# Changing a minibinder against a DUF5677 protein

The target is a DUF5677 domain-containing protein from Alteromonadales.

Target sequence: MISEYLQIWNKFSAEKERFISASQNGEGRFWEATERDGFLLLLFVRINSLCDEFMFLVENRRLVSAPIVLRSILEAWLDFHCLLDDASYINDIIGSEAKELKKLYQSYSHNKNSPYFQHLNAEFCAEMLSKINEYSWGNNLNIYEKFKKYDLIDGKQSEGAYRAVYGRLCMDAHGNLSALKLNHLKDNGQAISIKEHSESYLKFLITTAARAGIQSFISLLEDKNYETDYYVTVRDSFV

Starting binder: NKFKKEVLKELSDFAEKYSDLDDDIARSQATVFYIAQLRKIGQKEVVAKLLFTPIDKFLKKLLEFIEEELKK

Predicted complex (target, then binder):
């Protein structure tokens, strides 16, 4: 079952890569037509690149890292669908980065002698911080609000996706006590570096990642009035 | 129009001042500012083009655009 899922994903991944390449080389020149389409392409590429990385991790038994990557897939998925729904969401994408840059440049100002900041041009960082503070930038929707709008399963809205899927993955990414015990302790209390997941949990991780990647392609094709029936069948093979 | 030209002038000055910055991460981070300001003045078409412009060519393309707009 796991091997069959990986084969289906690899076939899909090759097809979407050909589509991406063709779209950039002048065939179906709908990319770069608008800033919205440009951001959509970049988010789509991120989702599917991370899905490819996720499948590689699973195939090579890197099962501590795979859920962490899946969390990133879901975050990019939500940004992608927020943008599909509303082009003004670009303001929130840019604003989220501006918020992180502000934190970086503020920290630099307070810690100039840190070895972590010796590569930075001090005048540039001060001017960037000044520019960031001078302008009003958008904010992301709360991650919970995004999950209420965009369902990874069957297109239906589900509050359960936030708590059952994303919330669990956040515990893994943050290294909470429960995640430390779950991922790095055997039943006999021996500490381990590599965890084995149950077949059912691996199936959950793989189907969640694959459906997110394939659905993002379906949504992109639908936005541009391309046929999607084949890819709906591929998505639905991940139960 | 006056607001548009003020933003373009500010972008040109900032971009020229840091045109030889040899920190790839900092140069990439500056594109956030350039793109945000261009969007603020409604320049969505050039933003679409700049999104796919490599970092090494970004400032040249930006400054060429600003020069043409300020001539109008």
């Amino acid at each position: 079952m796991i091997s069959e899922y990986l084969q289906i994903w690899n076939k899909f991944s090759a097809e979407k890569e050909r589509f991406i390449s063709a779209s950039q080389n002048g065939e179906g020149r709908f990319w770069e037509a608008t800033e919205r389409d440009g951001f959509l392409l970049l988010l789509f590429v991120r989702i599917n690149s991370l899905c490819d990385e996720f499948m590689f991790l699973v195939e090579n038994r890197r099962l501590v890292s795979a859920p962490i990557v899946l969390r990133s897939i879901l975050e990019a998925w939500l940004d992608f669908h927020c943008l599909l729904d509303d082009a003004s969401y670009i303001n929130d994408i840019i604003g989220s980065e501006a918020k992180e840059l502000k934190k970086l440049y503020q920290s630099y100002s307070h810690n100039k002698n840190s070895p972590y900041f010796q590569h930075l041009n001090a005048e540039f960082c001060a001017e960037m911080l000044s520019k960031i503070n001078e302008y009003s930038w958008g904010n992301n929707l709360n991650i919970y609000e995004k999950f209420k709008k965009y369902d990874l399963i069957d297109g239906k809205q589900s509050e359960g996706a936030y708590r059952a899927v994303y919330g669990r993955l956040c515990m893994d990414a943050h290294g909470n006590l429960s995640a430390l015990k779950l991922n790095h302790l055997k039943d006999n209390g021996q500490a381990i570096s590599i965890k084995e997941h149950s077949e059912s949990y691996l199936k959950f991780l793989i189907t969640t990642a694959a459906r997110a990647g394939i659905q993002s392609f379906i949504s992109l094709l639908e936005d541009k009035n391309y046929e999607t029936d084949y890819y709906v069948t591929v998505r639905d093979s991940f139960v | 129009n006056k607001f548009k030209k003020e933003v373009l002038k500010e972008l040109s000055d900032f971009a020229e001042k840091y045109s030889d910055l040899d920190d790839d991460i900092a140069r990439s981070q500056a594109t956030v500012f350039y793109i945000a300001q261009l969007r603020k003045i409604g320049q969505k078409e050039v933003v679409a083009k700049l999104l796919f412009t490599p970092i090494d060519k970004f400032l040249k393309k930006l400054l060429e655009f600003i020069e043409e707009e300020l001539k109008k």

All structures and binding outcomes here are computed predictions, not laboratory measurements.

## V47I and F52I

In the binder's third helix, Val47 grazes target Glu35, while Phe52 rests on target Glu32, Gly38, Leu41 and Leu42. Do V47I and F52I together outperform the starting design?

No, predicted binding is weaker. Ile47 settles against Glu35, but Ile52 reaches only Gly38, perhaps covering the leucines less well than a ring.

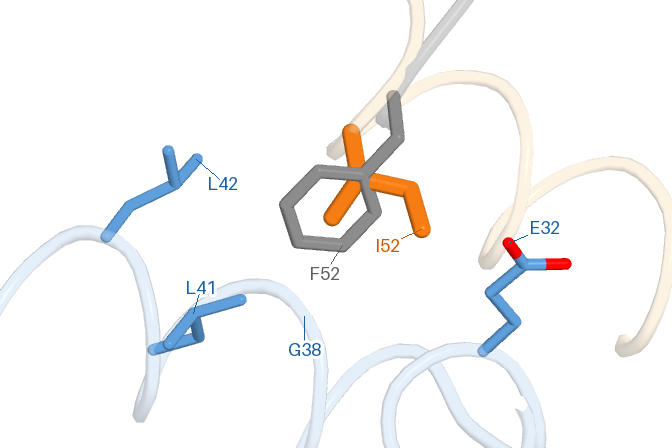
F52I beside target Glu32, Gly38, Leu41 and Leu42, with the old side chain gray, the new one orange and target residues blue. Only one of the repeated predictions is pictured each time, with dashes for its possible hydrogen bonds; the text goes by what most predictions agree on, which may be fewer bonds.

## Y18T and D23H

First-helix binder Tyr18 lies against target Phe124 and hydrogen-bonds to Glu127 and the Glu123 backbone; loop residue Asp23 skims target His119 and Leu120. Might Y18T with D23H bind more poorly?

Yes, poorer binding is expected. His23 meets His119, but Thr18 keeps only Phe124. Threonine is probably too short to supply tyrosine's hydrogen bonds.

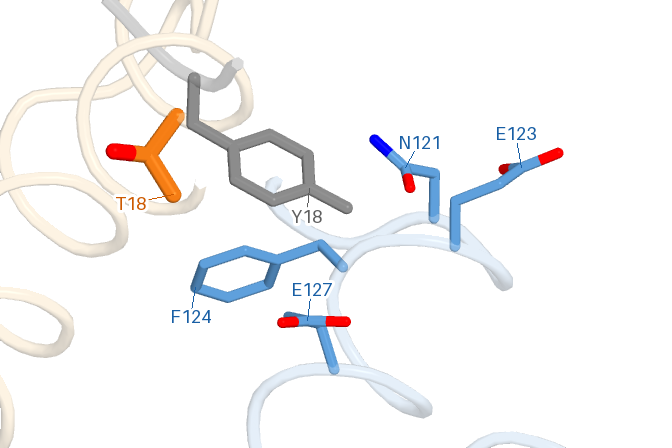
Y18T with target Asn121, Glu123, Phe124 and Glu127.

## A30G and F52M

Binder Ala30, in the second helix, touches target Phe124, and Phe52 covers target Leu41 and Leu42. Which way do A30G and F52M shift affinity?

Sharply downward, by prediction, with no reliable placement on the target. Glycine removes a packing methyl group and may loosen the helix, though either change could be responsible.

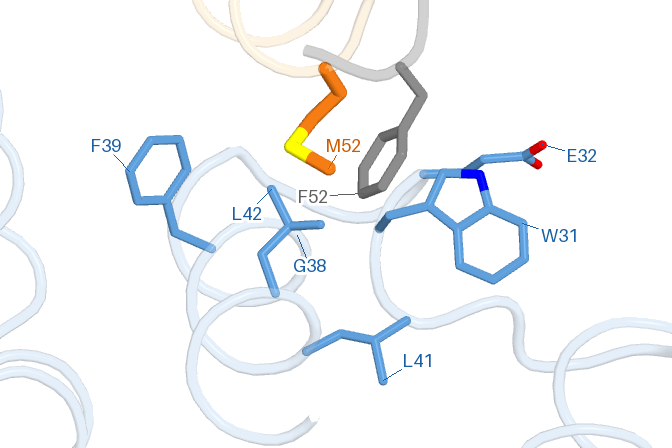
F52M with target Trp31, Glu32, Gly38, Phe39, Leu41 and Leu42.

## A26I and Q29I

In the binder's second helix, Ala26 touches target Phe124, while Gln29 rests on target Leu101 and hydrogen-bonds to Tyr105. Is binding increased, decreased or unchanged by A26I and Q29I?

Decreased, in the model. Ile26 adds His119, and Ile29 lies against Leu101 and Tyr105 but cannot form the hydrogen bond. That loss may outweigh the added packing, as may binder Tyr18's separation from target Glu123.

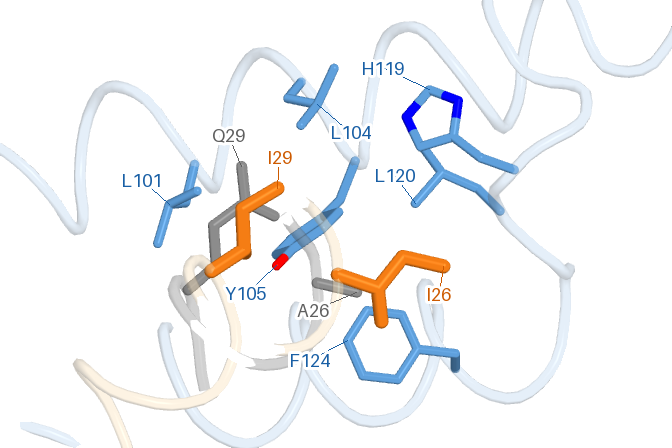
Q29I and A26I with target Leu101, Leu104, Tyr105, His119, Leu120 and Phe124.

## Q29I and L51V

Binder Gln29 bonds to target Tyr105, and third-helix Leu51 sits on target Gly38, Phe39 and Leu42. Does Q29I with L51V beat the best design so far, still the start?

No, it is predicted to bind far worse, and its position is uncertain. Losing the polar group at 29 while shortening a hydrophobic side chain at 51 may weaken separate patches at once.

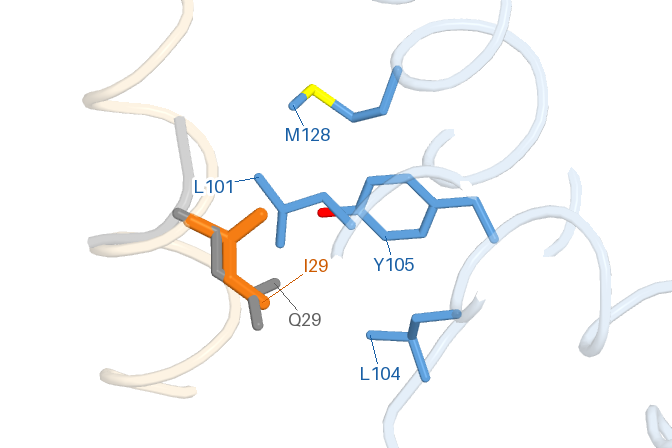
Q29I with target Leu101, Leu104, Tyr105 and Met128.

## D23Q and F52N

Binder Asp23 only brushes target His119 and Leu120, whereas Phe52 leans on the target helix bearing Leu41 and Leu42. Should D23Q with F52N be expected to bind more poorly?

Yes, far poorer binding is predicted. No dependable complex emerges, so there are no contacts to explain the drop or divide it between the changes.

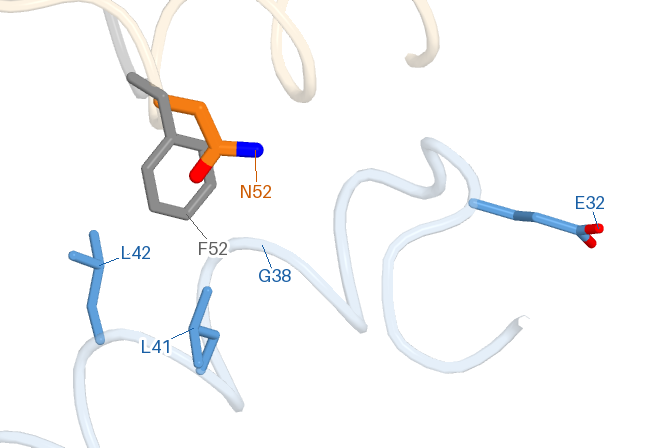
F52N with target Glu32, Gly38, Leu41 and Leu42.

## Q29H and F52E

Binder Gln29 contacts target Leu101 and Tyr105, and Phe52 spans target Glu32, Gly38, Leu41 and Leu42. In which direction do Q29H and F52E move affinity?

Upward: predicted affinity rises, and this becomes the best design so far. His29 retains Leu101 and the Tyr105 hydrogen bond while also packing against the tyrosine, plausibly because its ring is both flat and polar. Glu52 makes no lasting contact, so the phenylalanine is dispensable here, and its loss alone may not explain the earlier drops. Neither change is tested separately.

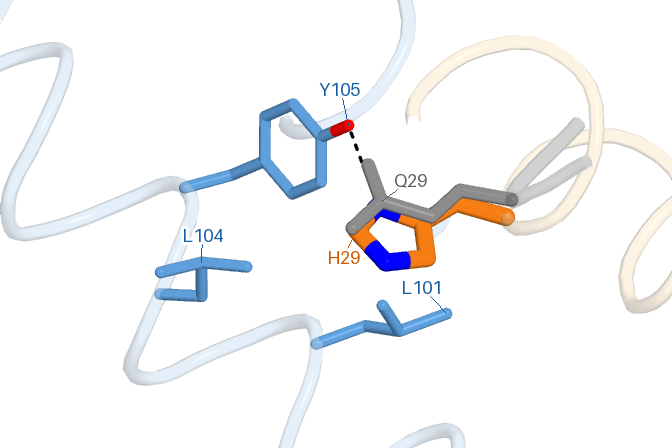
Q29H with target Leu101, Leu104 and Tyr105.

## L21M and H29A

Binder Leu21, in a loop, touches target Asn121 and Phe124; the new His29 engages target Leu101 and Tyr105. Do L21M and H29A increase binding, decrease it or leave it unchanged?

They greatly decrease predicted binding, leaving no trustworthy binding position. Alanine offers neither histidine's ring nor its hydrogen bond, a likely cost, although the more flexible Met21 may contribute.

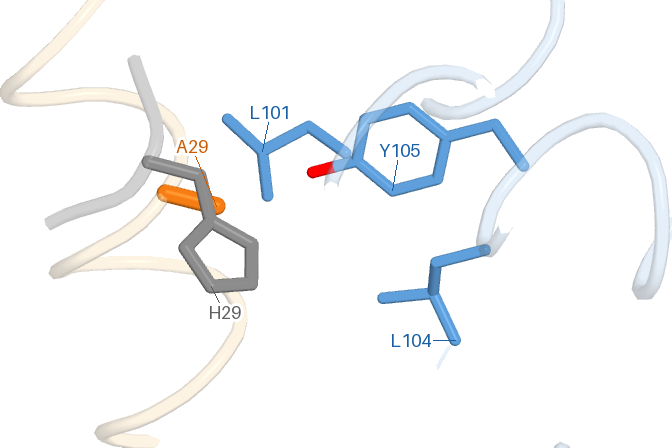
H29A with target Leu101, Leu104 and Tyr105.

## F14L and F33Y

The binder's first-helix Phe14 touches target Phe124 and Lys131, and its second-helix Phe33 touches Lys131 and Tyr135. Is F14L with F33Y an improvement on the best design so far?

No, modelled binding is much weaker. Leu14 meets only Glu127, while Tyr33 trades Tyr135 for Met128. Binder Val32 also loses target Leu101 and Trp137, suggesting that reshaping these phenylalanines unsettles the surrounding fit.

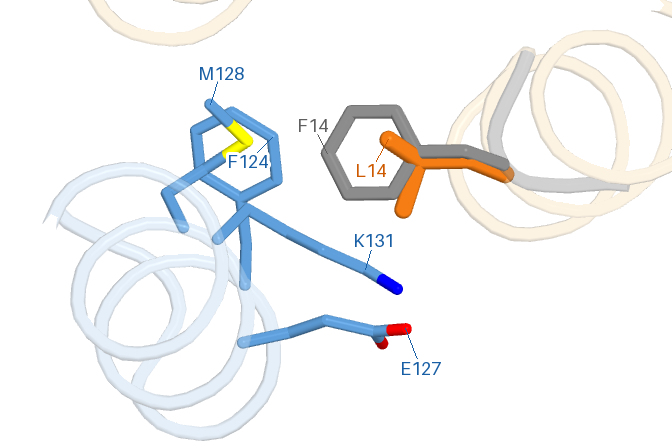
F14L with target Phe124, Glu127, Met128 and Lys131.

## A30Q and Q37M

Along the binder's second helix, Ala30 rests on target Phe124 and Gln37 on target Tyr135. Might A30Q and Q37M weaken binding?

No, the model says it should bind better, and both changes carry forward. Gln30 and Met37 keep the same partners, and binder Phe14 regains contact with target Met128. Methionine may suit the tyrosine's ring better than an amide does, but such similar contacts leave the cause unclear.

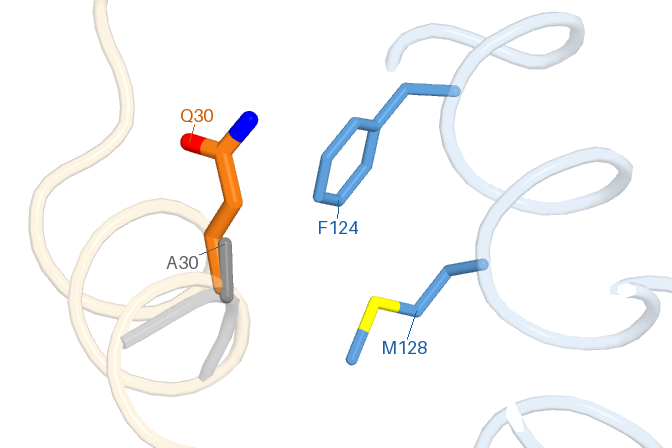
A30Q with target Phe124 and Met128.

## A26M and Q30S

Binder Ala26 and Gln30, a helical turn apart, both touch target Phe124. Where does affinity go with A26M and Q30S?

Up, according to the prediction, making this the best design so far. Met26 reaches target Tyr108, Leu120 and Cys125 as well as Phe124, while Ser30 stays on Phe124. Binder Lys40 gains a hydrogen bond to the target's Ser136 backbone. Long, flexible methionine seems to fill a hydrophobic pocket beyond the reach of alanine or isoleucine, and the smaller serine may leave it room.

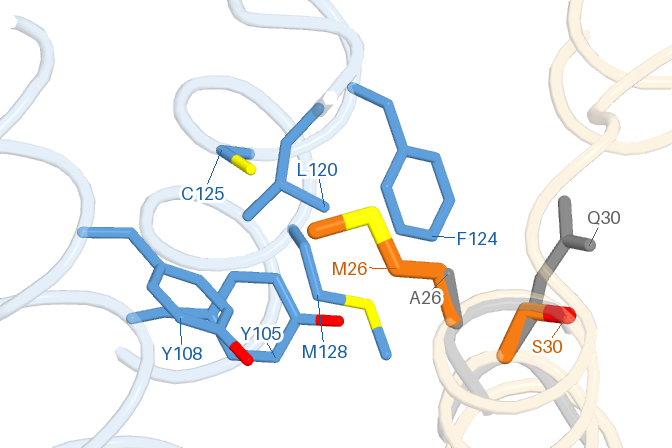
A26M and Q30S with target Tyr105, Tyr108, Leu120, Phe124, Cys125 and Met128.

## K17Y and Y18Q

Binder Lys17 forms salt bridges with target Glu123 and Glu127, and Tyr18 hydrogen-bonds to the same pair. With K17Y and Y18Q, is binding stronger, weaker or the same?

Much weaker, as computed. Tyr17 bonds to Asn121, and both new residues touch Phe124, but neither holds the glutamates. Binder Met26 also slips from target Tyr108 and Cys125. This acidic patch probably needs the positive charge, the tyrosine at 18, or both.

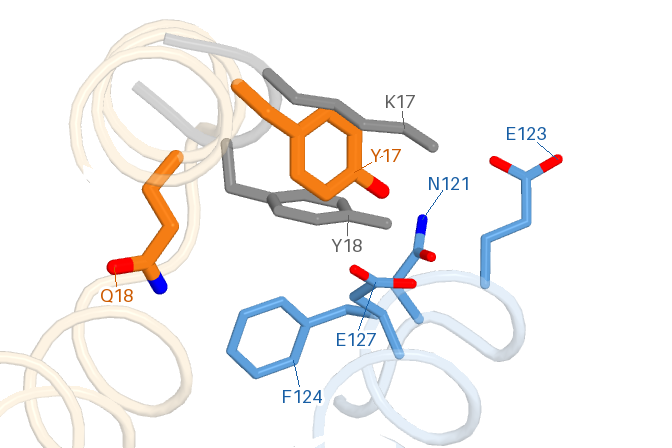
Y18Q and K17Y with target Asn121, Glu123, Phe124 and Glu127.

## F33M and A48Q

Binder Phe33 now lies against target Lys131 and Trp137, and third-helix Ala48 against target Ala33 and Thr34. Does F33M with A48Q outperform the best design so far?

No, it falls far short in predicted binding. Met33 keeps Lys131 and gains Met128 but loses Trp137, as does binder Val32. Gln48 moves to Glu35. Methionine may be a poor substitute for the flat ring, and glutamine may be too large for alanine's spot.

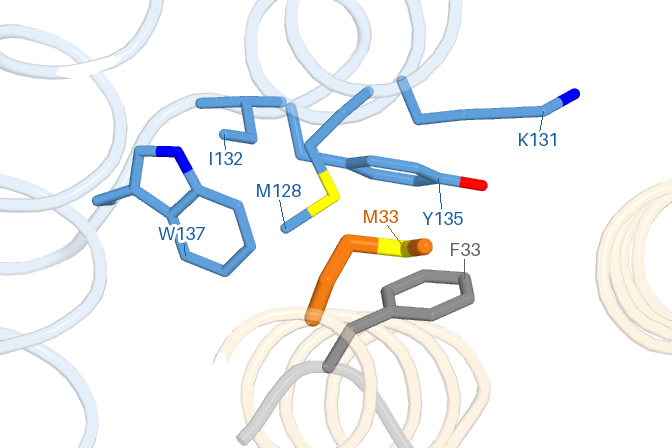
F33M with target Met128, Lys131, Ile132, Tyr135 and Trp137.

## F14W and S30T

Binder Phe14 contacts target Phe124 and Lys131, with Ser30 also against Phe124. Could F14W and S30T make binding poorer?

Yes, poorer binding is expected. Trp14 adds Glu127 and Met128, and Thr30 keeps Phe124. However, binder Glu10 parts from target Tyr135, and binder Tyr18 loses its bond to the target's Glu123 backbone. The extra bulk may nudge the first helix out of place.

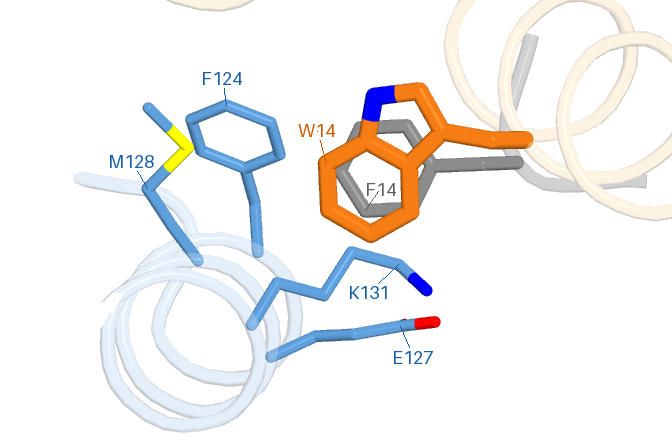
F14W with target Phe124, Glu127, Met128 and Lys131.

## M26Y and V47L

Binder Met26 nestles among target Tyr108, Leu120, Phe124 and Cys125, while Val47 touches target Glu35. Which way do M26Y and V47L push affinity?

Steeply downward in the prediction, with no convincing bound arrangement. Rigid tyrosine may not fit where methionine can bend, though Leu47 could share the blame.

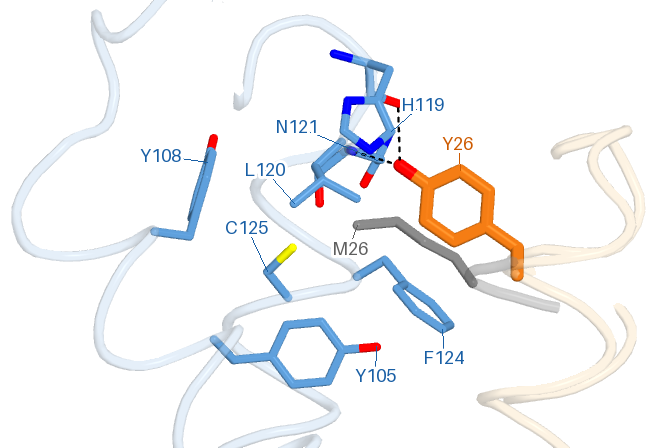
M26Y with target Tyr105, Tyr108, His119, Leu120, Asn121, Phe124 and Cys125.

## What this target wants

The best design overall carries A26M, Q29H, A30S, Q37M and F52E. It is predicted to bind far better than the start, with a confidently modelled interface.

Final binder: NKFKKEVLKELSDFAEKYSDLDDDIMRSHSTVFYIAMLRKIGQKEVVAKLLETPIDKFLKKLLEFIEEELKK

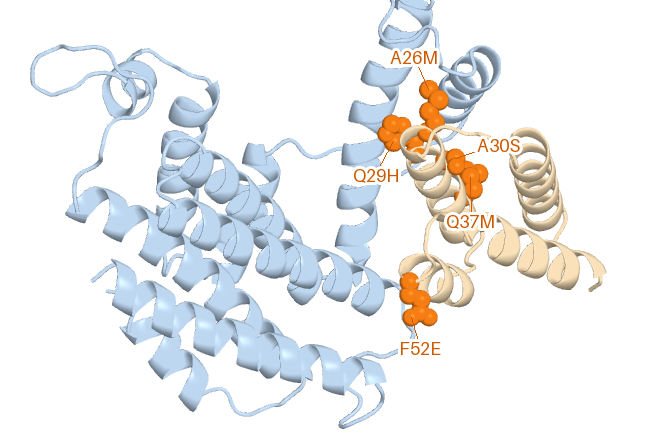
The whole final complex, with the target pale blue, the binder pale orange and side chains that differ from the start as orange spheres.

Changes came in pairs, so preferences at single positions are inferences. The predictions favor surrounding target Phe124 with binder Phe14, Tyr18, Leu21 and a flexible hydrophobic Met26 that extends toward Tyr108 and Cys125. Nearby, Ser30 fits, although alanine and glutamine are also accommodated. Position 29 appears to need a side chain that can hydrogen-bond to target Tyr105, preferably histidine.

Binder Val32, Phe33, Ala36 and Met37 provide nonpolar cover around target Trp137 and Tyr135. Opposite charges support this packing: binder Lys17 pairs with target Glu123 and Glu127, binder Glu10 with target Lys131, and binder Arg39 with target Glu35. On the third helix, the predictions favor keeping small Ala48 and hydrophobic Leu51, while position 52 need not grip the target.

They disfavor replacing the aromatic residues at 14, 18 and 33, removing the charge at 17, or using isoleucine or tyrosine at 26, isoleucine or alanine at 29, and glycine or threonine at 30. Added contacts seem to pay off only when the neighboring interactions largely survive.